Scientist: The target is a PTS sugar transporter from Flaviflexus, possibly a single domain of it: MEKADSLVAALGGRENITRVEACITRIRVEVNALDPVSEDELKEAGAHGVVVQQNNVVQIVVGPDAEDVAEHMV

The starting nanobody, numbered sequentially along its chain, is: EVQLQASGGGLVQAGGSLRLSCAASRSILDLLLMGWYRQAPGKQRELVASITIYGDIFYPDSVKGRFAISRDNAENTVYLQMNSLKPEDTAVYYCNTFDNDDREFWGQGTQVTVSS

The predicted pose of the binder on its target:
Amino acid sequence: MEKADSLVAALGGRENITRVEACITRIRVEVNALDPVSEDELKEAGAHGVVVQQNNVVQIVVGPDAEDVAEHMV
Amino acid sequence: EVQLQASGGGLVQAGGSLRLSCAASRSILDLLLMGWYRQAPGKQRELVASITIYGDIFYPDSVKGRFAISRDNAENTVYLQMNSLKPEDTAVYYCNTFDNDDREFWGQGTQVTVSS
């Protein structure tokens, strides 16, 4: 899935991702480091909102296909 | 805890407008995202608008250009202005939010019915 691959790349690649969860329209991602995470690339990949939290959590609003997208990010 | 109260639904003719309100029981300044969803009978609940704590707004293509989300931080309320309504917009509309602890809260729905 191209959207899922683009989001993974914007998060610093699969090696930076430790957990992915979906809720309706958003994807909650836990990462090893925030430095490689690019909000601009997330928005280009289809994110309509990005909330970066200090505990290495990135919340991404992607739309109604969030669960399907998240399944392809793992 | 956050309690959300959605209101403003009703019956309207196609081409008409309605404004929905979602009043929160506490300050919305700490809520990471506020969203409006709708669900028609026999269908899955779908997002129709969202606004983040930073003010970033999203609309799906089905409502883009017709719906507008806004918030009033002083009133702890989020609005959905719905213009150019169509019969396919008929649904129960819900608001929701999530906080810093990943707790998700939903309001009860408000019915919107658009007649042809």

Every structure and effect on binding here comes from a computer prediction, and none is measured.

What do the binder swaps L32→V in CDR1 and F58→N in CDR2 do?

Colleague: This mutant is predicted to bind worse. L32 originally rests on target V51 and F58 on target H48; afterwards, no reliable pose emerges. Both swaps remove nonpolar surface, which may explain the loss. The starting design remains the template.

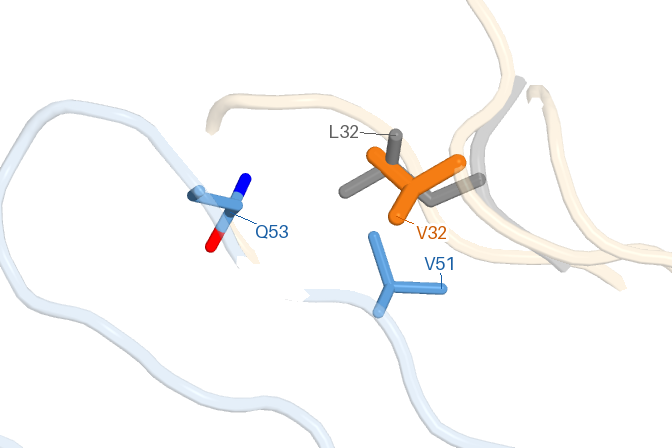
L32→V beside target V51 and Q53, with the old side chain gray, the new one orange and target residues blue. These views use one predicted model apiece and draw its polar contacts as dashes; the text follows the consensus of the predictions, so the two can differ.

Scientist: What about L33→Y in CDR1, F58→V, and F98→L in CDR3?

Colleague: It comes out far ahead in the prediction and becomes the template. L33 touches only target V61, whereas Y33 also covers H48 and G49. V58 stays on target H48, and L98 on target R26 and Q59. In the binder's framework, Y37 moves its hydrogen bond and packing from target T25 to H48, and L47 joins it. Enclosing that histidine plausibly helps, though no single swap can take the credit.

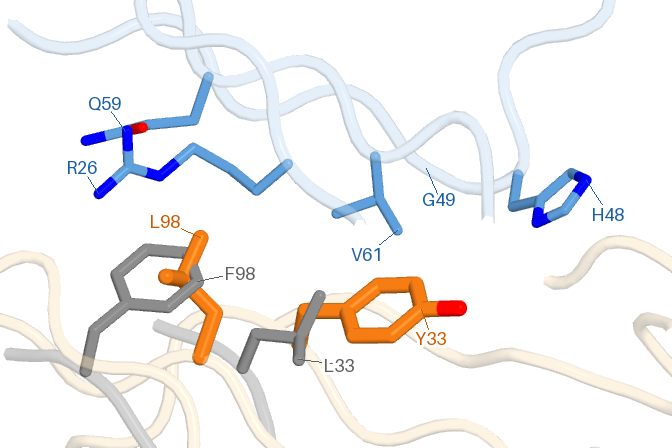
F98→L and L33→Y with target R26, H48, G49, Q59 and V61.

Scientist: And L32→A, with L98→I and D102→Y in CDR3?

Colleague: The calculation favors it, so all three enter the template. D102's salt bridge to target R28 and hydrogen bond to Q59 give way to a ring lying against target R26, V51, Q53 and Q59, while the backbone hydrogen bond to R26 persists. A32 and I98 only graze the target, and binder T52 leaves target V51, so the tyrosine's broad coverage may outweigh lighter packing elsewhere.

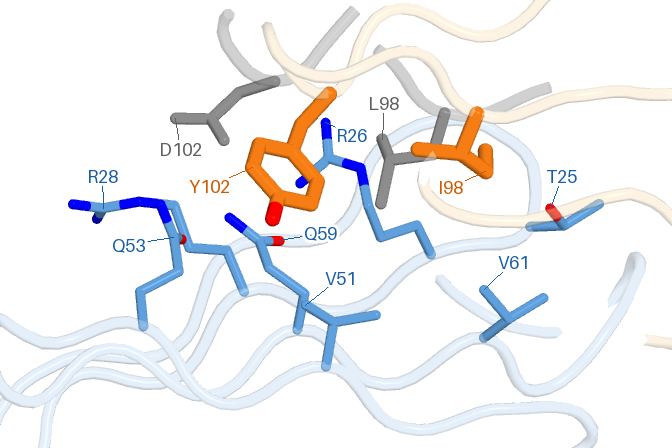
D102→Y and L98→I with target T25, R26, R28, V51, Q53, Q59 and V61.

Scientist: How about L31→F in CDR1, Y54→N in CDR2 and N100→D in CDR3?

Colleague: That falls behind in the prediction. Y54 lies against target V51 and hydrogen-bonds to the V52 backbone; the shorter asparagine does neither, and binder Y102 also loses V51. Positions 31 and 100 make no lasting contact either way, making Y54 the likeliest loss.

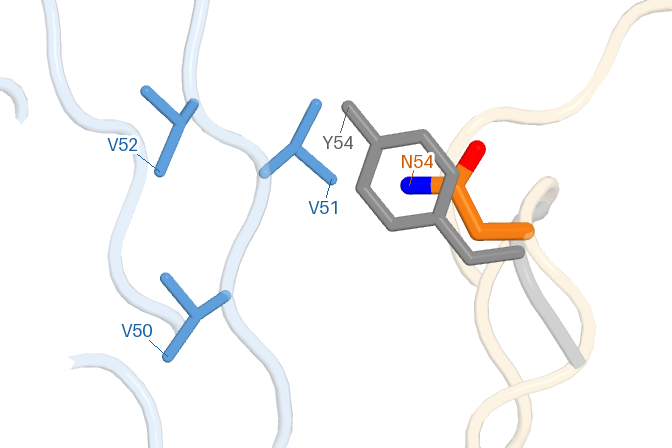
Y54→N near target V50, V51 and V52.

Scientist: Suppose CDR2 takes T52→W and Y54→V, and CDR3 takes E104→D?

Colleague: Predicted binding is much worse, with no dependable pose. In the template, T52 sits on target G49, while E104 lies along target I24 and T25, hydrogen-bonding to T25's side chain and backbone. Tryptophan may crowd the strand, aspartate may fall short, and valine cannot match Y54's reach.

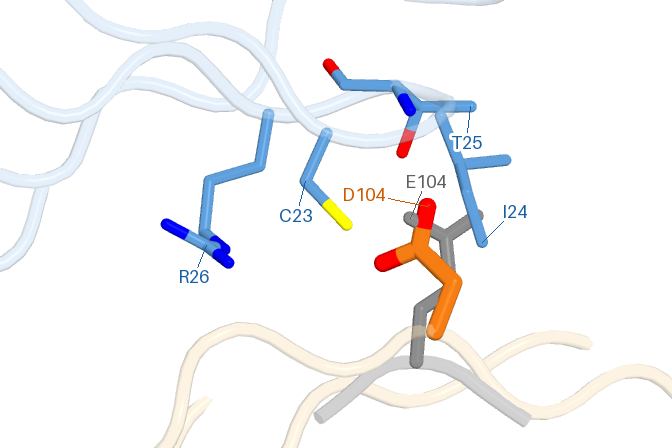
E104→D overlaid on the template's pose, with target C23, I24, T25 and R26.

Scientist: What happens with Y33→L, V58→Y and Y102→D?

Colleague: The calculation strongly disfavors it, and the binder shifts. L33 loses target H48 and G49, and binder Y37 and L47 leave H48 too, as Y58 spreads over target T25, H48, V61 and G63. D102 regains its salt bridge to target R28, apparently too little to compensate.

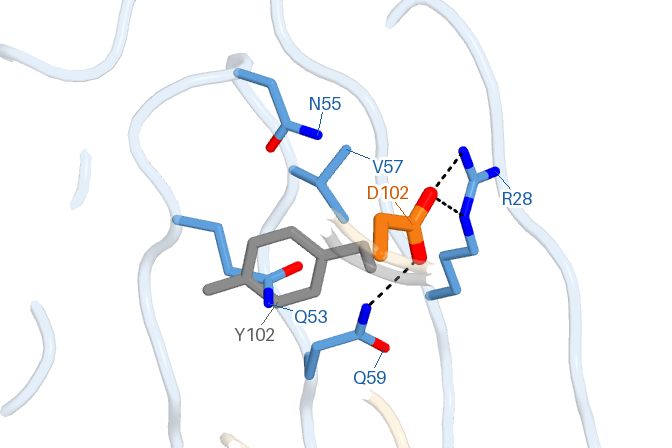
Y102→D with target R28, V57 and Q59, the template overlaid on the mutant's pose.

Scientist: And S50→R and D56→T in CDR2, with Y102→F?

Colleague: It lands far behind in the prediction and cannot be placed with confidence. S50 hydrogen-bonds to the target's H48 backbone, where arginine may not fit. D56 sits near the like-charged target E39, but any relief from neutralizing it is hidden, as is the effect of removing Y102's hydroxyl.

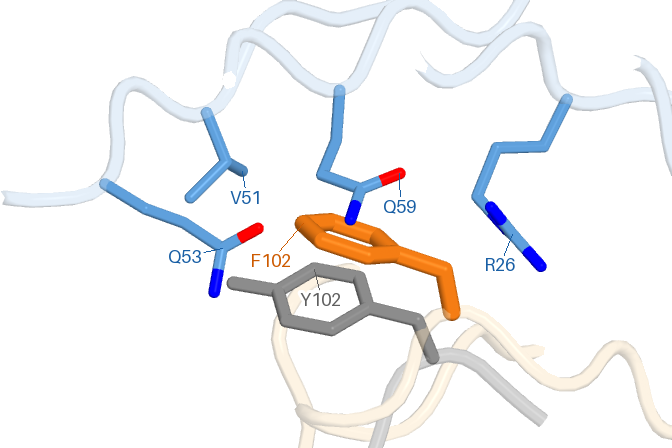
Y102→F overlaid on the template's pose, with target R26, V51, Q53 and Q59.

Scientist: What of Y33→F, S50→E and E104→D?

Colleague: This one is predicted to bind far worse, and its pose is uncertain. Glutamate could bury a charge where S50 meets the target's H48 backbone. The other swaps remove a hydroxyl from the ring on target H48 and shorten the reach to T25, so either could contribute.

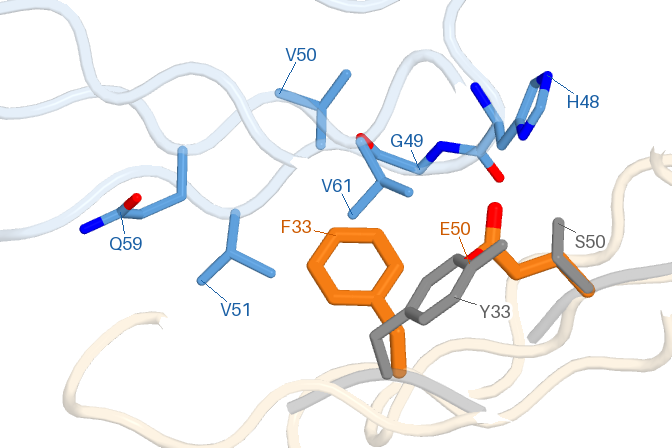
Y33→F and S50→E overlaid on the template's pose, with target H48, G49 and V61.

Scientist: How do V58→G, I98→F and Y102→K fare?

Colleague: They are heavily disfavored by the calculation, with no settled pose. Glycine has no side chain to replace V58's packing on target K43 and H48. Lysine would put positive charge near target R26, and phenylalanine adds bulk beside that same arginine.

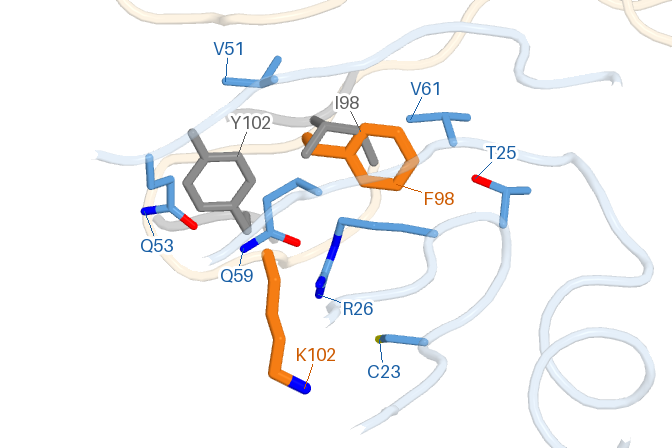
Y102→K and I98→F overlaid on the template's pose, with target T25, R26, Q59 and V61.

Scientist: Then Y33→F, S50→G and Y102→N?

Colleague: The prediction puts it far behind, without a trustworthy pose. All three swaps remove a hydroxyl, which may cost S50's bond to target H48. Asparagine also seems too small to span target R26, V51, Q53 and Q59 as Y102 does.

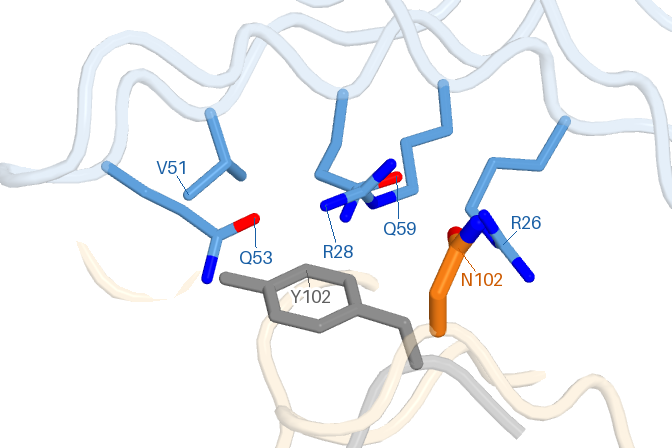
Y102→N overlaid on the template's pose, with target R26, V51, Q53 and Q59.

Scientist: What about I98→Y with Y102→F?

Colleague: The pair is predicted to bind much worse. F102 keeps the tyrosine's contacts. Y98 presses on target R26 and V61 and hydrogen-bonds to T25, all of which I98 only brushes, while binder E104 loses its bond to the T25 backbone. The larger ring may disturb E104, but the contacts hardly explain so large a drop.

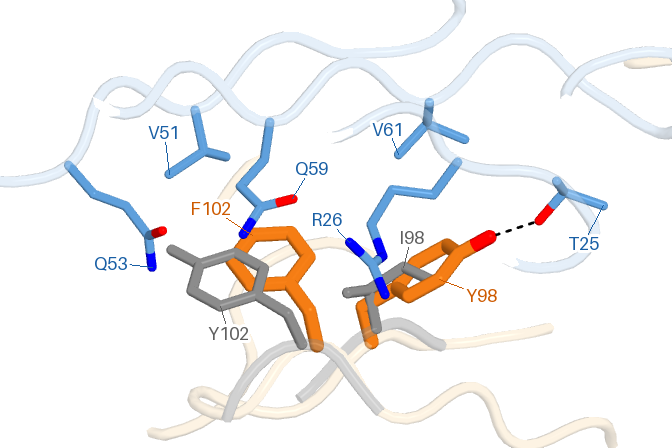
Y102→F and I98→Y with target T25, R26, V51, Q53, Q59 and V61.

Scientist: And N100→D with R103→E, both in CDR3?

Colleague: This mutant comes out ahead in the prediction and is the new template. Neither position touches the target steadily, before or after, so contacts give no explanation. Added negative charge might suit target R26 and R28 from a distance, or alter the loop's shape.

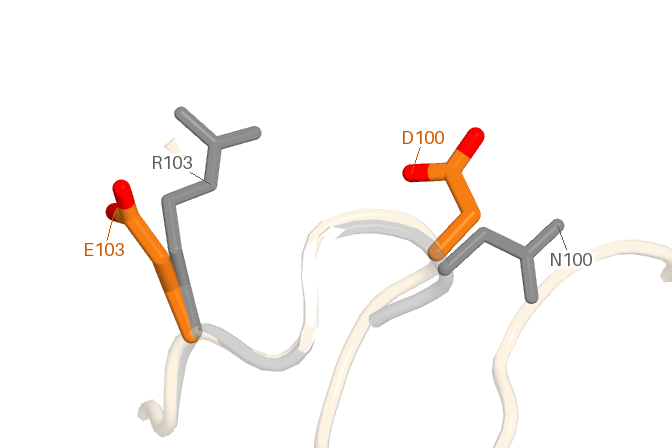
N100→D and R103→E, with no target residue close enough to draw.

Scientist: What comes of Y33→V, V58→I and Y102→N?

Colleague: The calculation disfavors it sharply and finds no convincing pose. Isoleucine is a modest change beside target K43 and H48. Losing both rings, one over target H48 and G49 and the other over R26 and Q59, probably matters more.

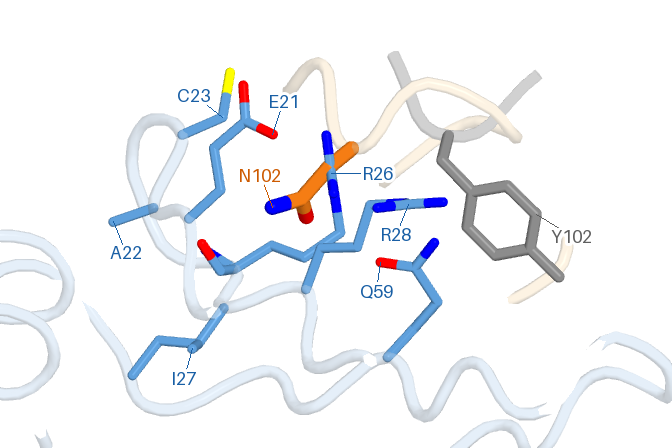
Y102→N overlaid on the template's pose, with target R26, R28 and Q59.

Scientist: How about A32→L, D56→Y and Y102→S?

Colleague: It is predicted to bind worse, despite new contacts. L32 reaches target V51 and Q59, and Y56 trades a like-charge pairing with target E39 for packing on K43. S102 keeps the backbone bond to target R26 and hydrogen-bonds to R28 and Q59. These gains apparently cannot replace the ring's packing.

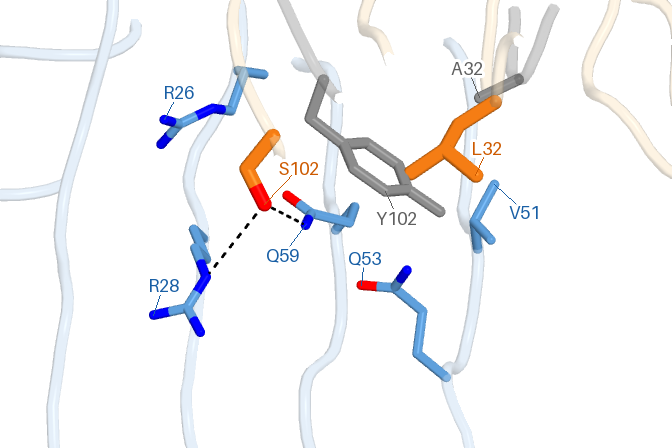
Y102→S and A32→L with target R26, R28, V51, Q53 and Q59.

Scientist: And Y33→R, Y54→T and Y102→F?

Colleague: That trails far behind in the prediction, with its placement unresolved. Arginine would bring charge to Y33's largely nonpolar site on target G49 and V61, and threonine probably cannot reach the target's V52 backbone as Y54 does.

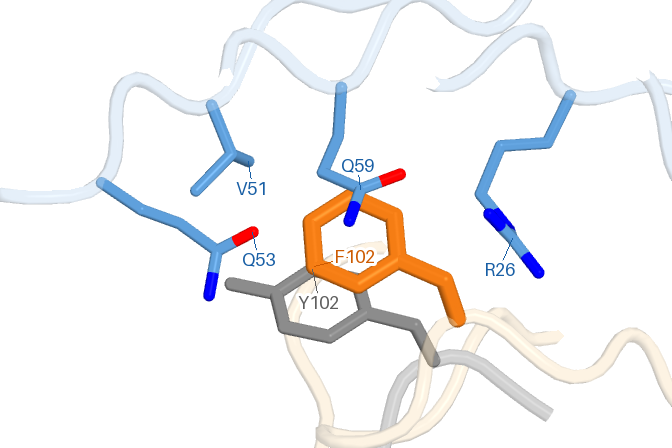
Y102→F overlaid on the template's pose, with target R26, V51, Q53 and Q59.

Scientist: What do Y54→F, I98→L and Y102→D give?

Colleague: Much worse predicted binding, and no reliable pose. Phenylalanine lacks the hydroxyl that likely bonds to target V52, and aspartate gives up the ring on target R26. L98 and D102 both belong to an earlier template, so their effects may depend on the surrounding residues.

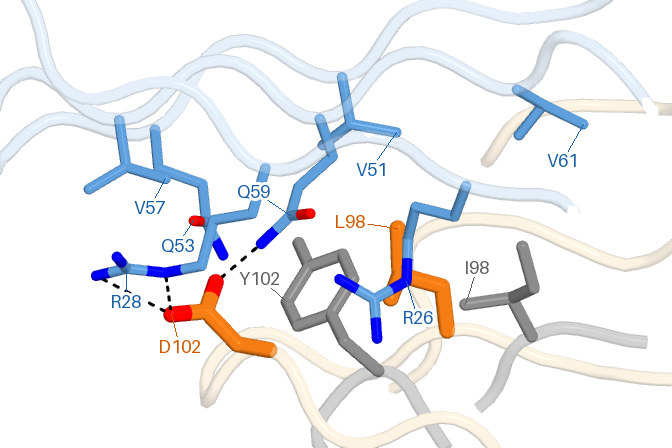
Y102→D and I98→L with target R26, R28, Q59 and V61.

Scientist: What about Y54→L, Y102→D and E104→V?

Colleague: The set is strongly disfavored by the calculation, leaving the pose in doubt. Leucine and valine side chains cannot supply the hydrogen bonds to target V52 and T25, and aspartate offers little of Y102's packing surface.

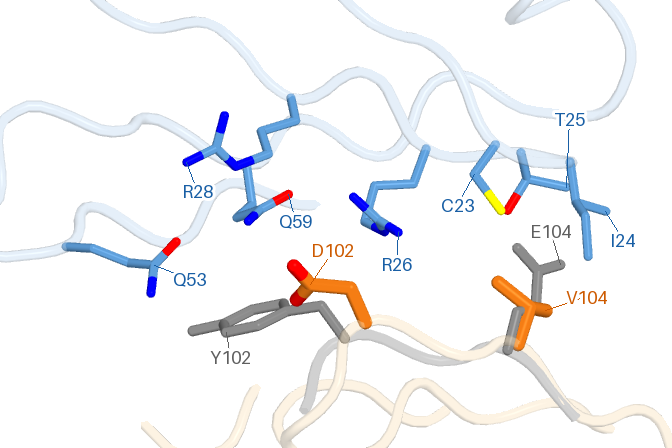
Y102→D and E104→V overlaid on the template's pose, with target I24, T25, R26 and Q59.

Scientist: And Y33→F, T52→N and Y54→E?

Colleague: It comes out far behind in the prediction, with no firm placement. The original residues line the target strand from H48 to V52. Glutamate seems a poor partner for nonpolar target V51, though the other swaps may also cost something.

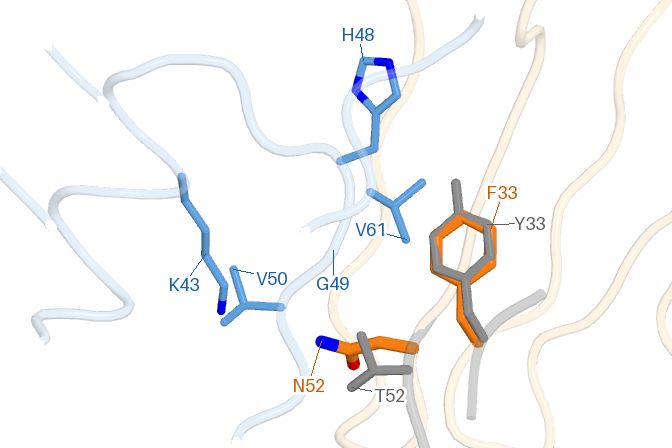
Y33→F and T52→N with target K43, H48, G49, V50 and V61.

Scientist: Which design is best overall?

Colleague: The template carrying L32→A, L33→Y, F58→V, F98→I, N100→D, D102→Y and R103→E. It is predicted to bind far better than the start, with a confidently modelled interface: EVQLQASGGGLVQAGGSLRLSCAASRSILDLAYMGWYRQAPGKQRELVASITIYGDIVYPDSVKGRFAISRDNAENTVYLQMNSLKPEDTAVYYCNTIDDDYEEFWGQGTQVTVSS

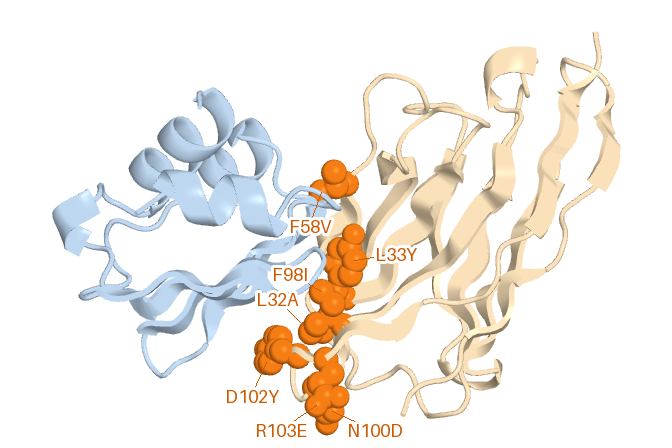
The final complex, target pale blue and binder pale orange, with side chains that differ from the start as orange spheres.

Scientist: What does this target want from a binder?

Colleague: The predictions favor tyrosines across its exposed strands: binder Y33 on target H48, G49 and V61, binder Y54 on target V51 and the V52 backbone, and binder Y102 on target R26, V51, Q53 and Q59. Around target H48 they favor binder Y37, L47, a small hydrogen-bonding S50 and a compact V58, with T52 against target G49. A medium aliphatic residue at binder position 98 suits target R26 and V61, and binder E104 has the length to bond to target T25. Acidic residues at binder positions 100 and 103 are favored as a pair.

They disfavor mutants that replace those tyrosines, shorten E104, or put bulky or charged residues at binder positions 50 and 52 or a ring at 98. Because the swaps always come in groups, each single-position preference remains an inference.